# Nanobody edits against an Acinetobacter DUF6953 family protein

This site on a DUF6953 family protein from Acinetobacter poses a mixed chemical problem. A helix carrying both aliphatic side chains and glutamates runs into an acidic loop and then into strands, so a binder has to cover hydrophobic surface without stranding charges or backbone polar groups. All complexes here were modelled, and every binding outcome is a prediction from those models, not a measurement.

Target sequence (possibly a single domain): MIQALIARLTSHLAYYKLLNHEELIGILCIEYESAYVTINDQGNQVIDKKLLKAFKKITETTVVWDRAQRAWRLREEHDLVGSRMQ

Starting nanobody: QVQLQESGGGLVQAGGSLRLSCAASGSISSFNILTWYRQAPGKQREWVATMFSETRMKYASSVEGRFTLSRDNAKNTVYLQMNSLKPEDTAVYYCNLFYRFAKYWGQGTQVTVSS

In silico complex, binder last:
Amino acid sequence: MIQALIARLTSHLAYYKLLNHEELIGILCIEYESAYVTINDQGNQVIDKKLLKAFKKITETTVVWDRAQRAWRLREEHDLVGSRMQ
Amino acid sequence: QVQLQESGGGLVQAGGSLRLSCAASGSISSFNILTWYRQAPGKQREWVATMFSETRMKYASSVEGRFTLSRDNAKNTVYLQMNSLKPEDTAVYYCNLFYRFAKYWGQGTQVTVSS
Repeated sequence: MIQALIARLTSHLAYYKLLNHEELIGILCIEYESAYVTINDQGNQVIDKKLLKAFKKITETTVVWDRAQRAWRLREEHDLVGSRMQ
Repeated sequence: QVQLQESGGGLVQAGGSLRLSCAASGSISSFNILTWYRQAPGKQREWVATMFSETRMKYASSVEGRFTLSRDNAKNTVYLQMNSLKPEDTAVYYCNLFYRFAKYWGQGTQVTVSS
């Protein structure tokens, strides 16, 4: 299940170029019966750490976190080498 | 476009029960995530309970065992059954719906628990 879900998220990135928090939760809700969605003690919807860890590992070299856009995106040539955070 | 309406609030003595309703109007084909929050005067809004699906719910520790979520899909309504009410449960209760990438809020319903 997790590998198929990561492939779906990667497809989203390839097509739409960005994947933010609400988009990720929305995909999980609509297509996966809210699997890996939970809520913290502050009442914020969050993604289960197991899914995030797996996503980050599989996409280590191909996806970066864009700090300004607060979203995942595909790595570009101008990105800092060896850094997930851009 | 989704609109939410809370109902079922009121005045009740400590130890009593109330059932809150959050009814969704508009064209929705499925329920995504519904959350109850509450806010007492002078305090920050507090998470109460969340329904992630028909079979998966989560409750704040302060209400677990006393409050129960349920839903009626035909009416597009989620219920919060509140038992063994305490004065510290006094607040305005709000429902929030996450549906199709957007969040919707109701206007709130007052719950007052007297000692």

Numbering runs sequentially along each chain and follows no antibody scheme. Edits are always in the binder, and each mutant was made from, and compared with, the running best.

## Lys58Met and Phe101His

With Lys58Met and Phe101His, the complex was predicted to bind far less tightly than the starting design. No reliable pose emerged. In CDR2, Lys58 had hydrogen-bonded to the backbone of target Ile39, which a methionine side chain cannot do. In CDR3, Phe101 had covered target Glu23, Gly26 and Ile30, a patch that may suit polar histidine less.

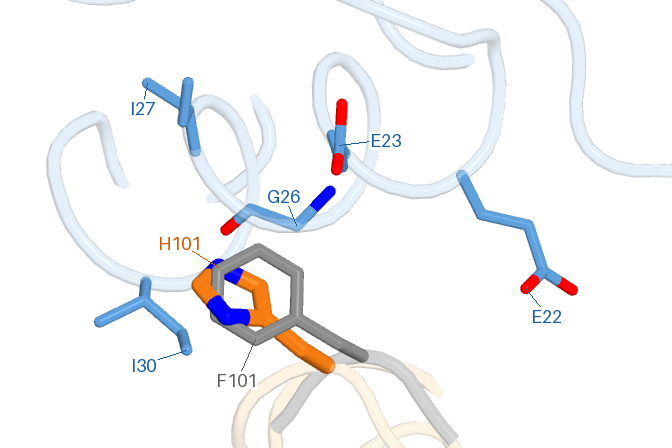
Phe101His near target Glu23, Gly26 and Ile30, with the old side chain gray, the new one orange and target residues blue. Each close-up shows one of several predicted models, with close polar atoms joined by dashes; the text counts only contacts that most of the models share.

## Thr35Trp and Phe98Ser

Should Thr35Trp and Phe98Ser be made, the models said, recognition would deteriorate sharply. The mutant could not be placed with confidence. Phe98 in CDR3 had rested on target Ile25, Gly26, Cys29 and Gln45, which serine is too small to span. Thr35 in CDR1 had only grazed target Ile39, but tryptophan may have been too bulky there.

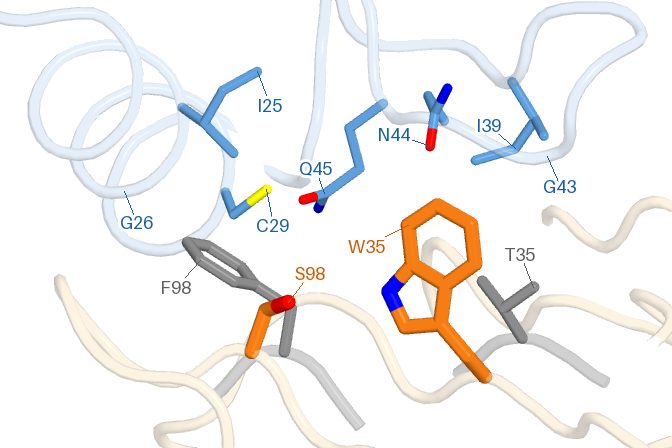
Phe98Ser and Thr35Trp with target Ile25, Gly26, Cys29, Ile39 and Gln45.

## Ser53Glu and Phe101Leu

Swapping in Ser53Glu and Phe101Leu gave a weaker predicted binder. Glu53 in CDR2 pressed against target Glu33, which serine had hardly reached, bringing like charges together. Leu101 kept target Gly26 but lost Glu23 and Ile30. The backbone of binder Phe52 also lost its hydrogen bond to target Ser34.

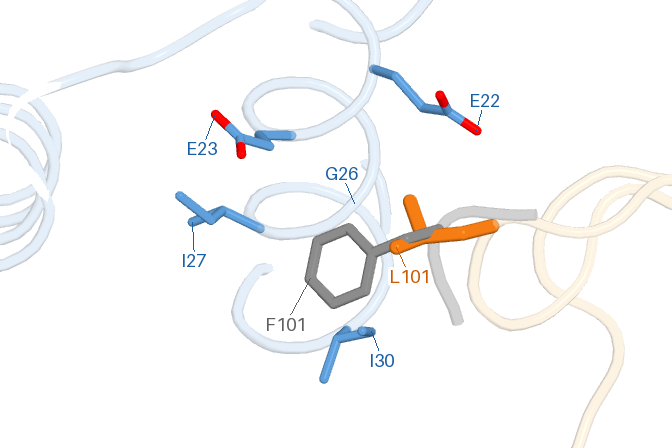
Phe101Leu beside target Glu23, Gly26 and Ile30.

## Phe52Ile and Lys58Tyr

Carrying Phe52Ile and Lys58Tyr, the modelled complex appeared less stable than the running best. Ile52 in CDR2 still lay on target Val37, Thr38 and Ile39, but the backbone bond to target Ser34 was gone. Tyr58 leaned on target Ile39 without lysine's hydrogen bond, and framework Tyr37 let go of target Gly43. Packing apparently did not make up for the lost polar contacts.

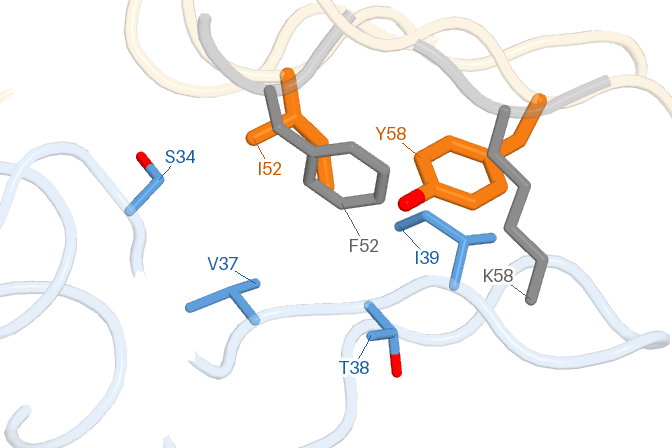
Phe52Ile and Lys58Tyr against target Ser34, Val37, Thr38 and Ile39.

## Ser53Asn and Lys103His

In silico, Ser53Asn with Lys103His raised affinity, and this mutant became the running best. Asn53 hydrogen-bonded to the backbone of target Glu33, plausibly because a neutral amide reaches farther than serine without adding negative charge. His103 in CDR3 merely brushed target Gln45, as lysine had. The contacts pointed to Asn53, though neither edit was tested alone.

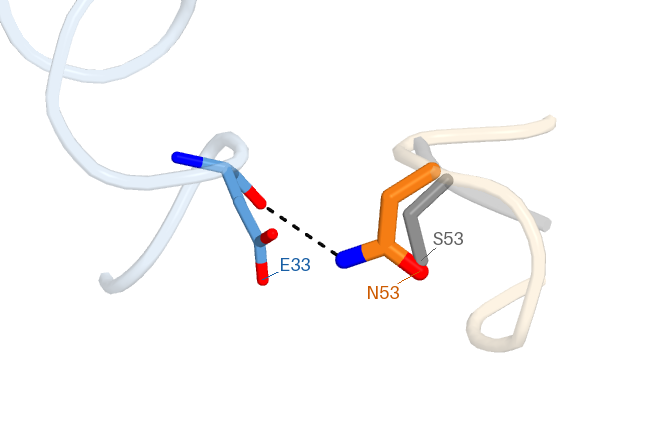
Ser53Asn next to target Glu33.

## Ile33Val and Arg56Glu

The bottom line on Ile33Val and Arg56Glu was much poorer predicted binding. No dependable complex formed. Arg56 in CDR2 had hydrogen-bonded to the backbone of target Ser34 and Val37, whereas glutamate cannot donate such bonds and adds charge near an acidic loop. Valine also shortened the CDR1 side chain that had met target Cys29, Val37 and Gln45.

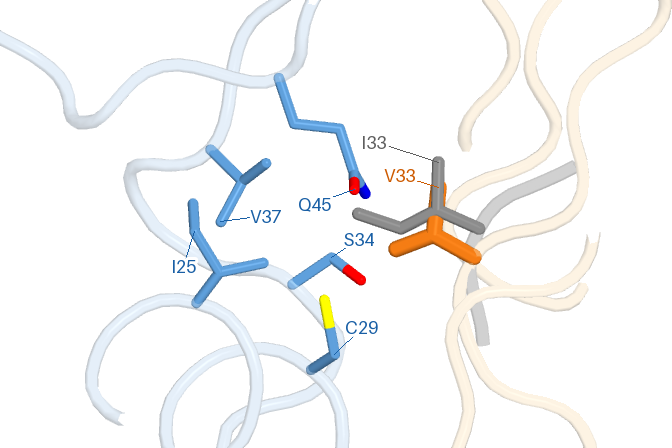
Ile33Val among target Cys29, Val37 and Gln45.

## Phe31Arg and Asn32Phe

The Phe31Arg and Asn32Phe variant was predicted to bind more tightly than the running best, and replaced it. In CDR1, Phe31 had made no lasting contact. Arg31 formed a salt bridge with target Glu33, hydrogen-bonded to the backbone of target Ile30 and packed against both. Phe32 touched target Cys29 less than asparagine had, so arginine seemed the likelier contributor. In CDR3, Tyr99 picked up target Ile30 as Phe101 lost it.

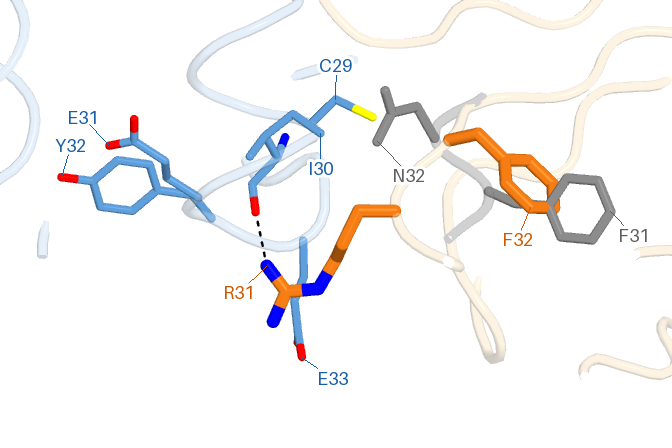
Phe31Arg and Asn32Phe near target Cys29, Ile30 and Glu33, with the old binder laid onto the new pose.

## Thr50Gly and Lys58Gly

With Thr50Gly and Lys58Gly, recognition was expected to deteriorate. Both CDR2 side chains had engaged target Ile39, threonine by packing and lysine through a hydrogen bond, and neither glycine held a contact. A new hydrogen bond from binder Thr35 to target Gln45 evidently did not compensate.

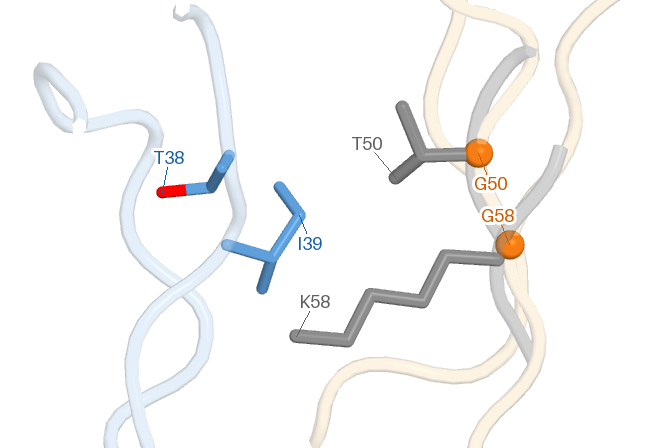
Lys58Gly and Thr50Gly beside target Thr38 and Ile39.

## Arg31Lys and Phe52Trp

Swapping in Arg31Lys and Phe52Trp left a far weaker binder in the models. Lys31 kept the salt bridge to target Glu33 but not the bond to the target Ile30 backbone. Trp52 retained its packing and hydrogen-bonded to target Gln45, but lost the backbone bond to target Ser34. Binder Lys58 lost its hydrogen bond too. These losses may have mattered, but did not clearly explain so large a drop.

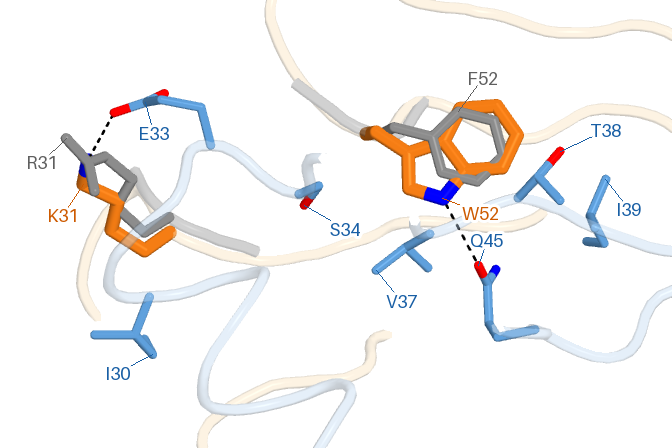
Phe52Trp and Arg31Lys with target Ile30, Glu33, Ser34, Val37 and Gln45.

## Arg31Phe and Ile33Leu

Carrying Arg31Phe and Ile33Leu, the complex was computed to be less stable than the running best. Phe31 lay on target Ile30 but could supply neither arginine's salt bridge nor its hydrogen bond. Leu33 kept target Cys29 and traded target Ser34 and Val37 for Gln45. The result fitted a role for Arg31 without isolating it.

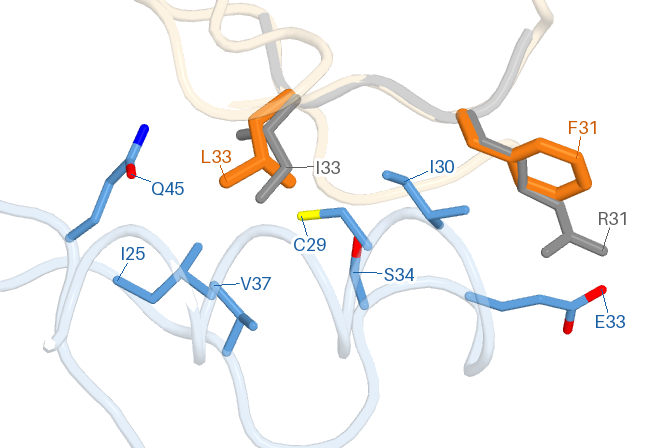
Ile33Leu and Arg31Phe near target Cys29, Ile30, Glu33, Val37 and Gln45.

## Lys58Tyr and Phe98Leu

In silico, Lys58Tyr with Phe98Leu lowered affinity greatly. The pose became uncertain. Phe98 had been covering target Glu22, Ile25, Gly26 and Gln45. Lys58Tyr had earlier been compatible with a defined pose, which cast suspicion on leucine, perhaps a poor substitute for a flat ring over glycine.

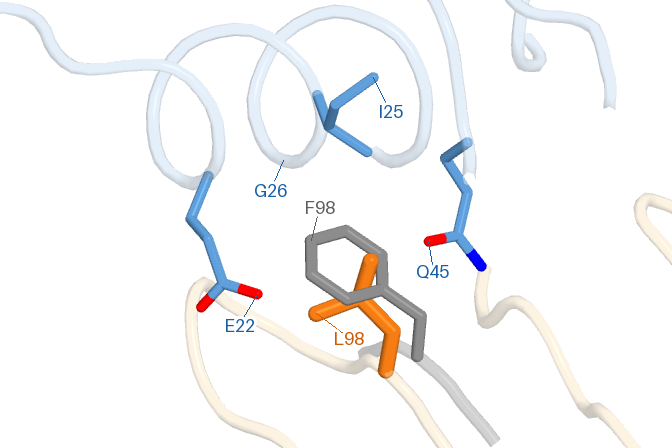
Phe98Leu beside target Glu22, Ile25, Gly26 and Gln45.

## Thr50Ile and Arg100Phe

The bottom line on Thr50Ile and Arg100Phe was improved predicted binding, and both were carried forward in the running best. Ile50 sat on target Ile39 as threonine had, but with a wholly nonpolar side chain. Phe100 in CDR3 packed against target Ile30, which arginine had only skimmed, and binder Phe101 regained that residue. Better hydrophobic matching probably outweighed the losses, which included the Lys58 hydrogen bond.

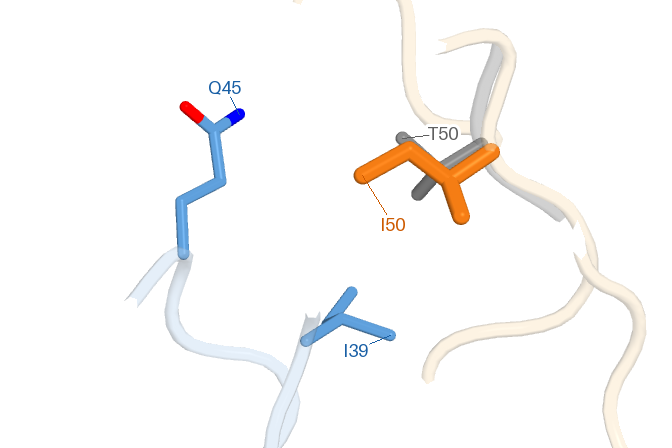
Thr50Ile with target Ile39 and Gln45.

## Arg31Tyr and Asn53Asp

The Arg31Tyr and Asn53Asp variant was predicted to bind far less tightly than the running best. It found no convincing pose. Both positions had engaged target Glu33. Tyrosine removed the salt bridge, while aspartate replaced a hydrogen-bonding amide with a charge likely to repel the glutamate.

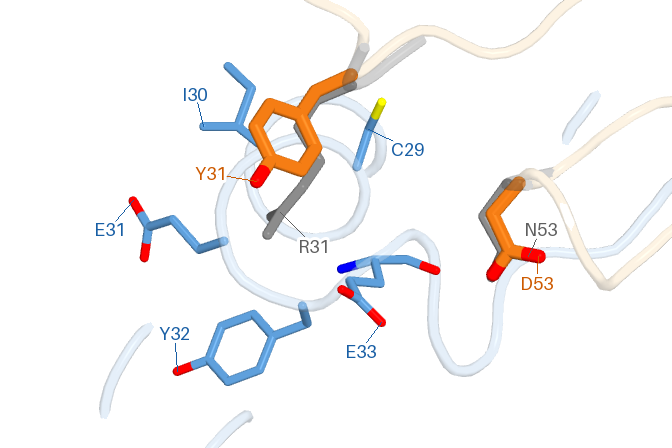
Arg31Tyr and Asn53Asp near target Ile30 and Glu33, with the variant laid onto the earlier design's pose.

## Lys58His and His103Asn

Should Lys58His and His103Asn be made, modelled recognition would deteriorate badly. The binder had no settled placement. Lys58 by then only grazed target Thr38 and Ile39, and His103 hardly met target Gln45, so the contacts did not explain this result.

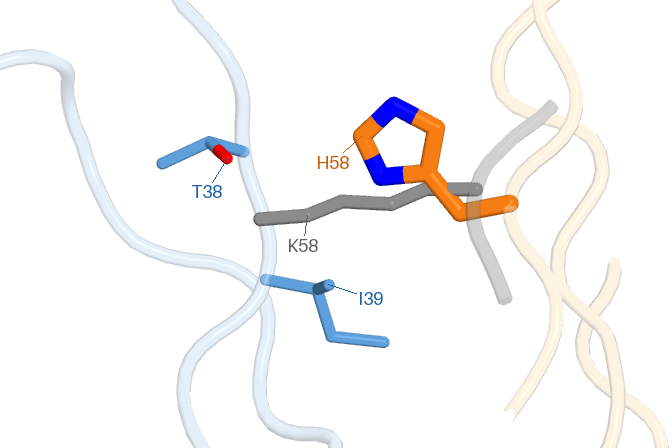
Lys58His next to target Thr38 and Ile39.

## Phe52Met and Phe98His

Swapping in Phe52Met and Phe98His produced a much weaker predicted binder. Met52 kept the backbone bond to target Ser34 and packing on Thr38, but lost Val37. His98 held target Ile25 and gained a hydrogen bond to Gln45 while giving up Glu22 and Gly26. The coverage of the two phenyl rings seemed worth more than the new bond.

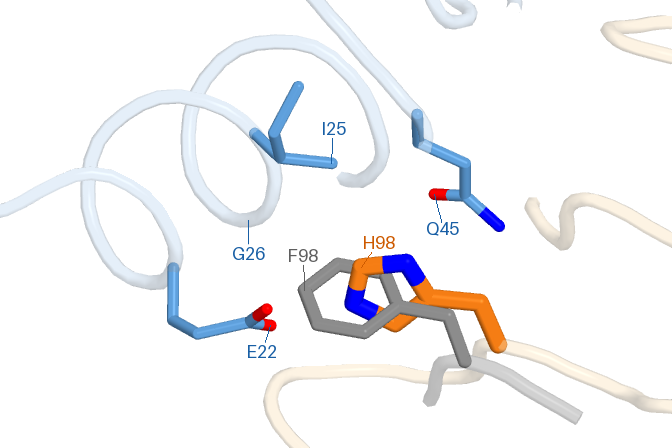
Phe98His with target Glu22, Ile25, Gly26 and Gln45.

## Phe52Ile and Phe101Arg

Carrying Phe52Ile and Phe101Arg, the modelled complex appeared far less stable than the running best. No trustworthy pose remained. Isoleucine removed the ring lying on target Val37 and Thr38, though an earlier mutant had kept a pose with it. Arginine might have paired with target Glu23, but probably suited the nonpolar surface at target Gly26 and Ile30 poorly.

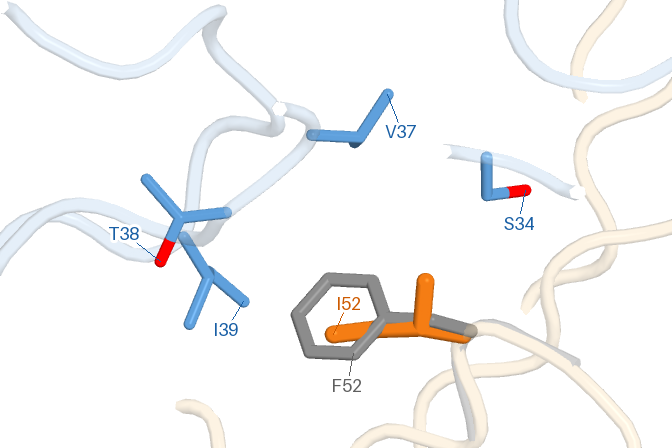
Phe52Ile near target Ser34, Val37 and Thr38, with the variant laid onto the earlier design's pose.

## Phe32Val and Ile33Lys

In silico, Phe32Val with Ile33Lys cut affinity steeply. The interface was left undefined. Phe32 had scarcely touched target Cys29, whereas binder Ile33 had nestled against target Cys29, Ser34 and Gln45. Burying a lysine charge there was the more plausible cause.

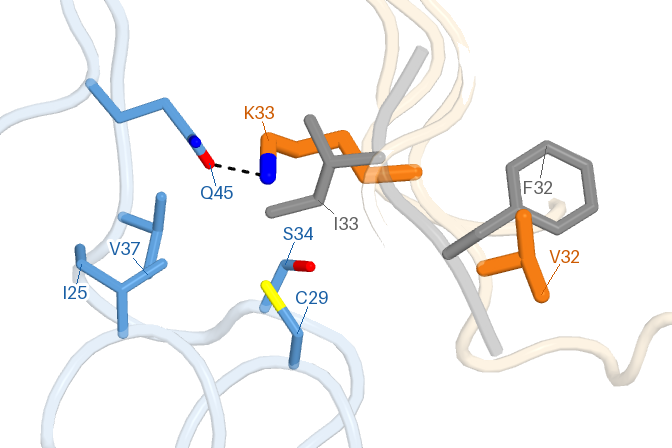
Ile33Lys and Phe32Val among target Cys29, Ser34 and Gln45.

## The resulting design

The overall best carried Phe31Arg, Asn32Phe, Thr50Ile, Ser53Asn, Arg100Phe and Lys103His. It was predicted to bind far better than the starting nanobody, with a confidently modelled interface.

Final sequence: QVQLQESGGGLVQAGGSLRLSCAASGSISSRFILTWYRQAPGKQREWVAIMFNETRMKYASSVEGRFTLSRDNAKNTVYLQMNSLKPEDTAVYYCNLFYFFAHYWGQGTQVTVSS

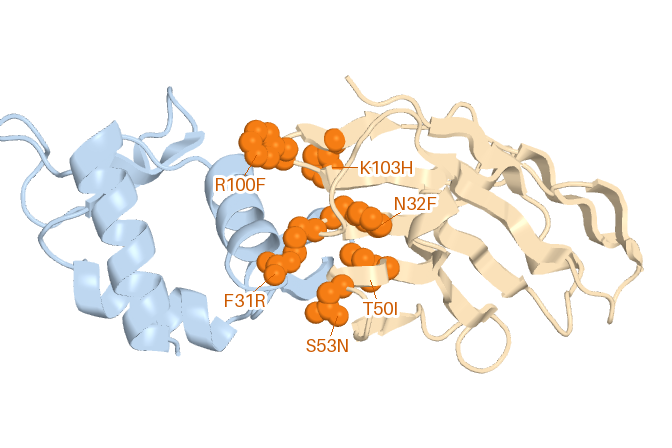
The whole final complex, with the target pale blue, the binder pale orange and side chains that differ from the start as orange spheres.

## What this target wants

The predictions favored aromatic cover on the target helix: binder Phe98 over Glu22, Ile25 and Gly26, Phe101 over Glu23, Gly26 and Ile30, and Phe100 on Ile30. Binder Ile33 supplied aliphatic packing at target Cys29. Along the strands, the models favored binder Phe52 on target Val37 and Thr38 and Ile50 on target Ile39, with the unedited framework residues Trp47 and Tyr37 meeting target Gly43.

Around the acidic loop, they favored hydrogen-bond donors and positive charge. Binder Arg31 paired with target Glu33 and bonded to the Ile30 backbone, Asn53 bonded to the target Glu33 backbone, and Arg56 to that of target Ser34 and Val37.

Because edits came in pairs, individual effects remain inferences. With that limit, the predictions argued against acids at binder positions 53 and 56 and against replacing Arg31, Ile33, Phe52, Phe98 or Phe101. Every mutant that changed Lys58 also fared worse, although its final contacts did not show why.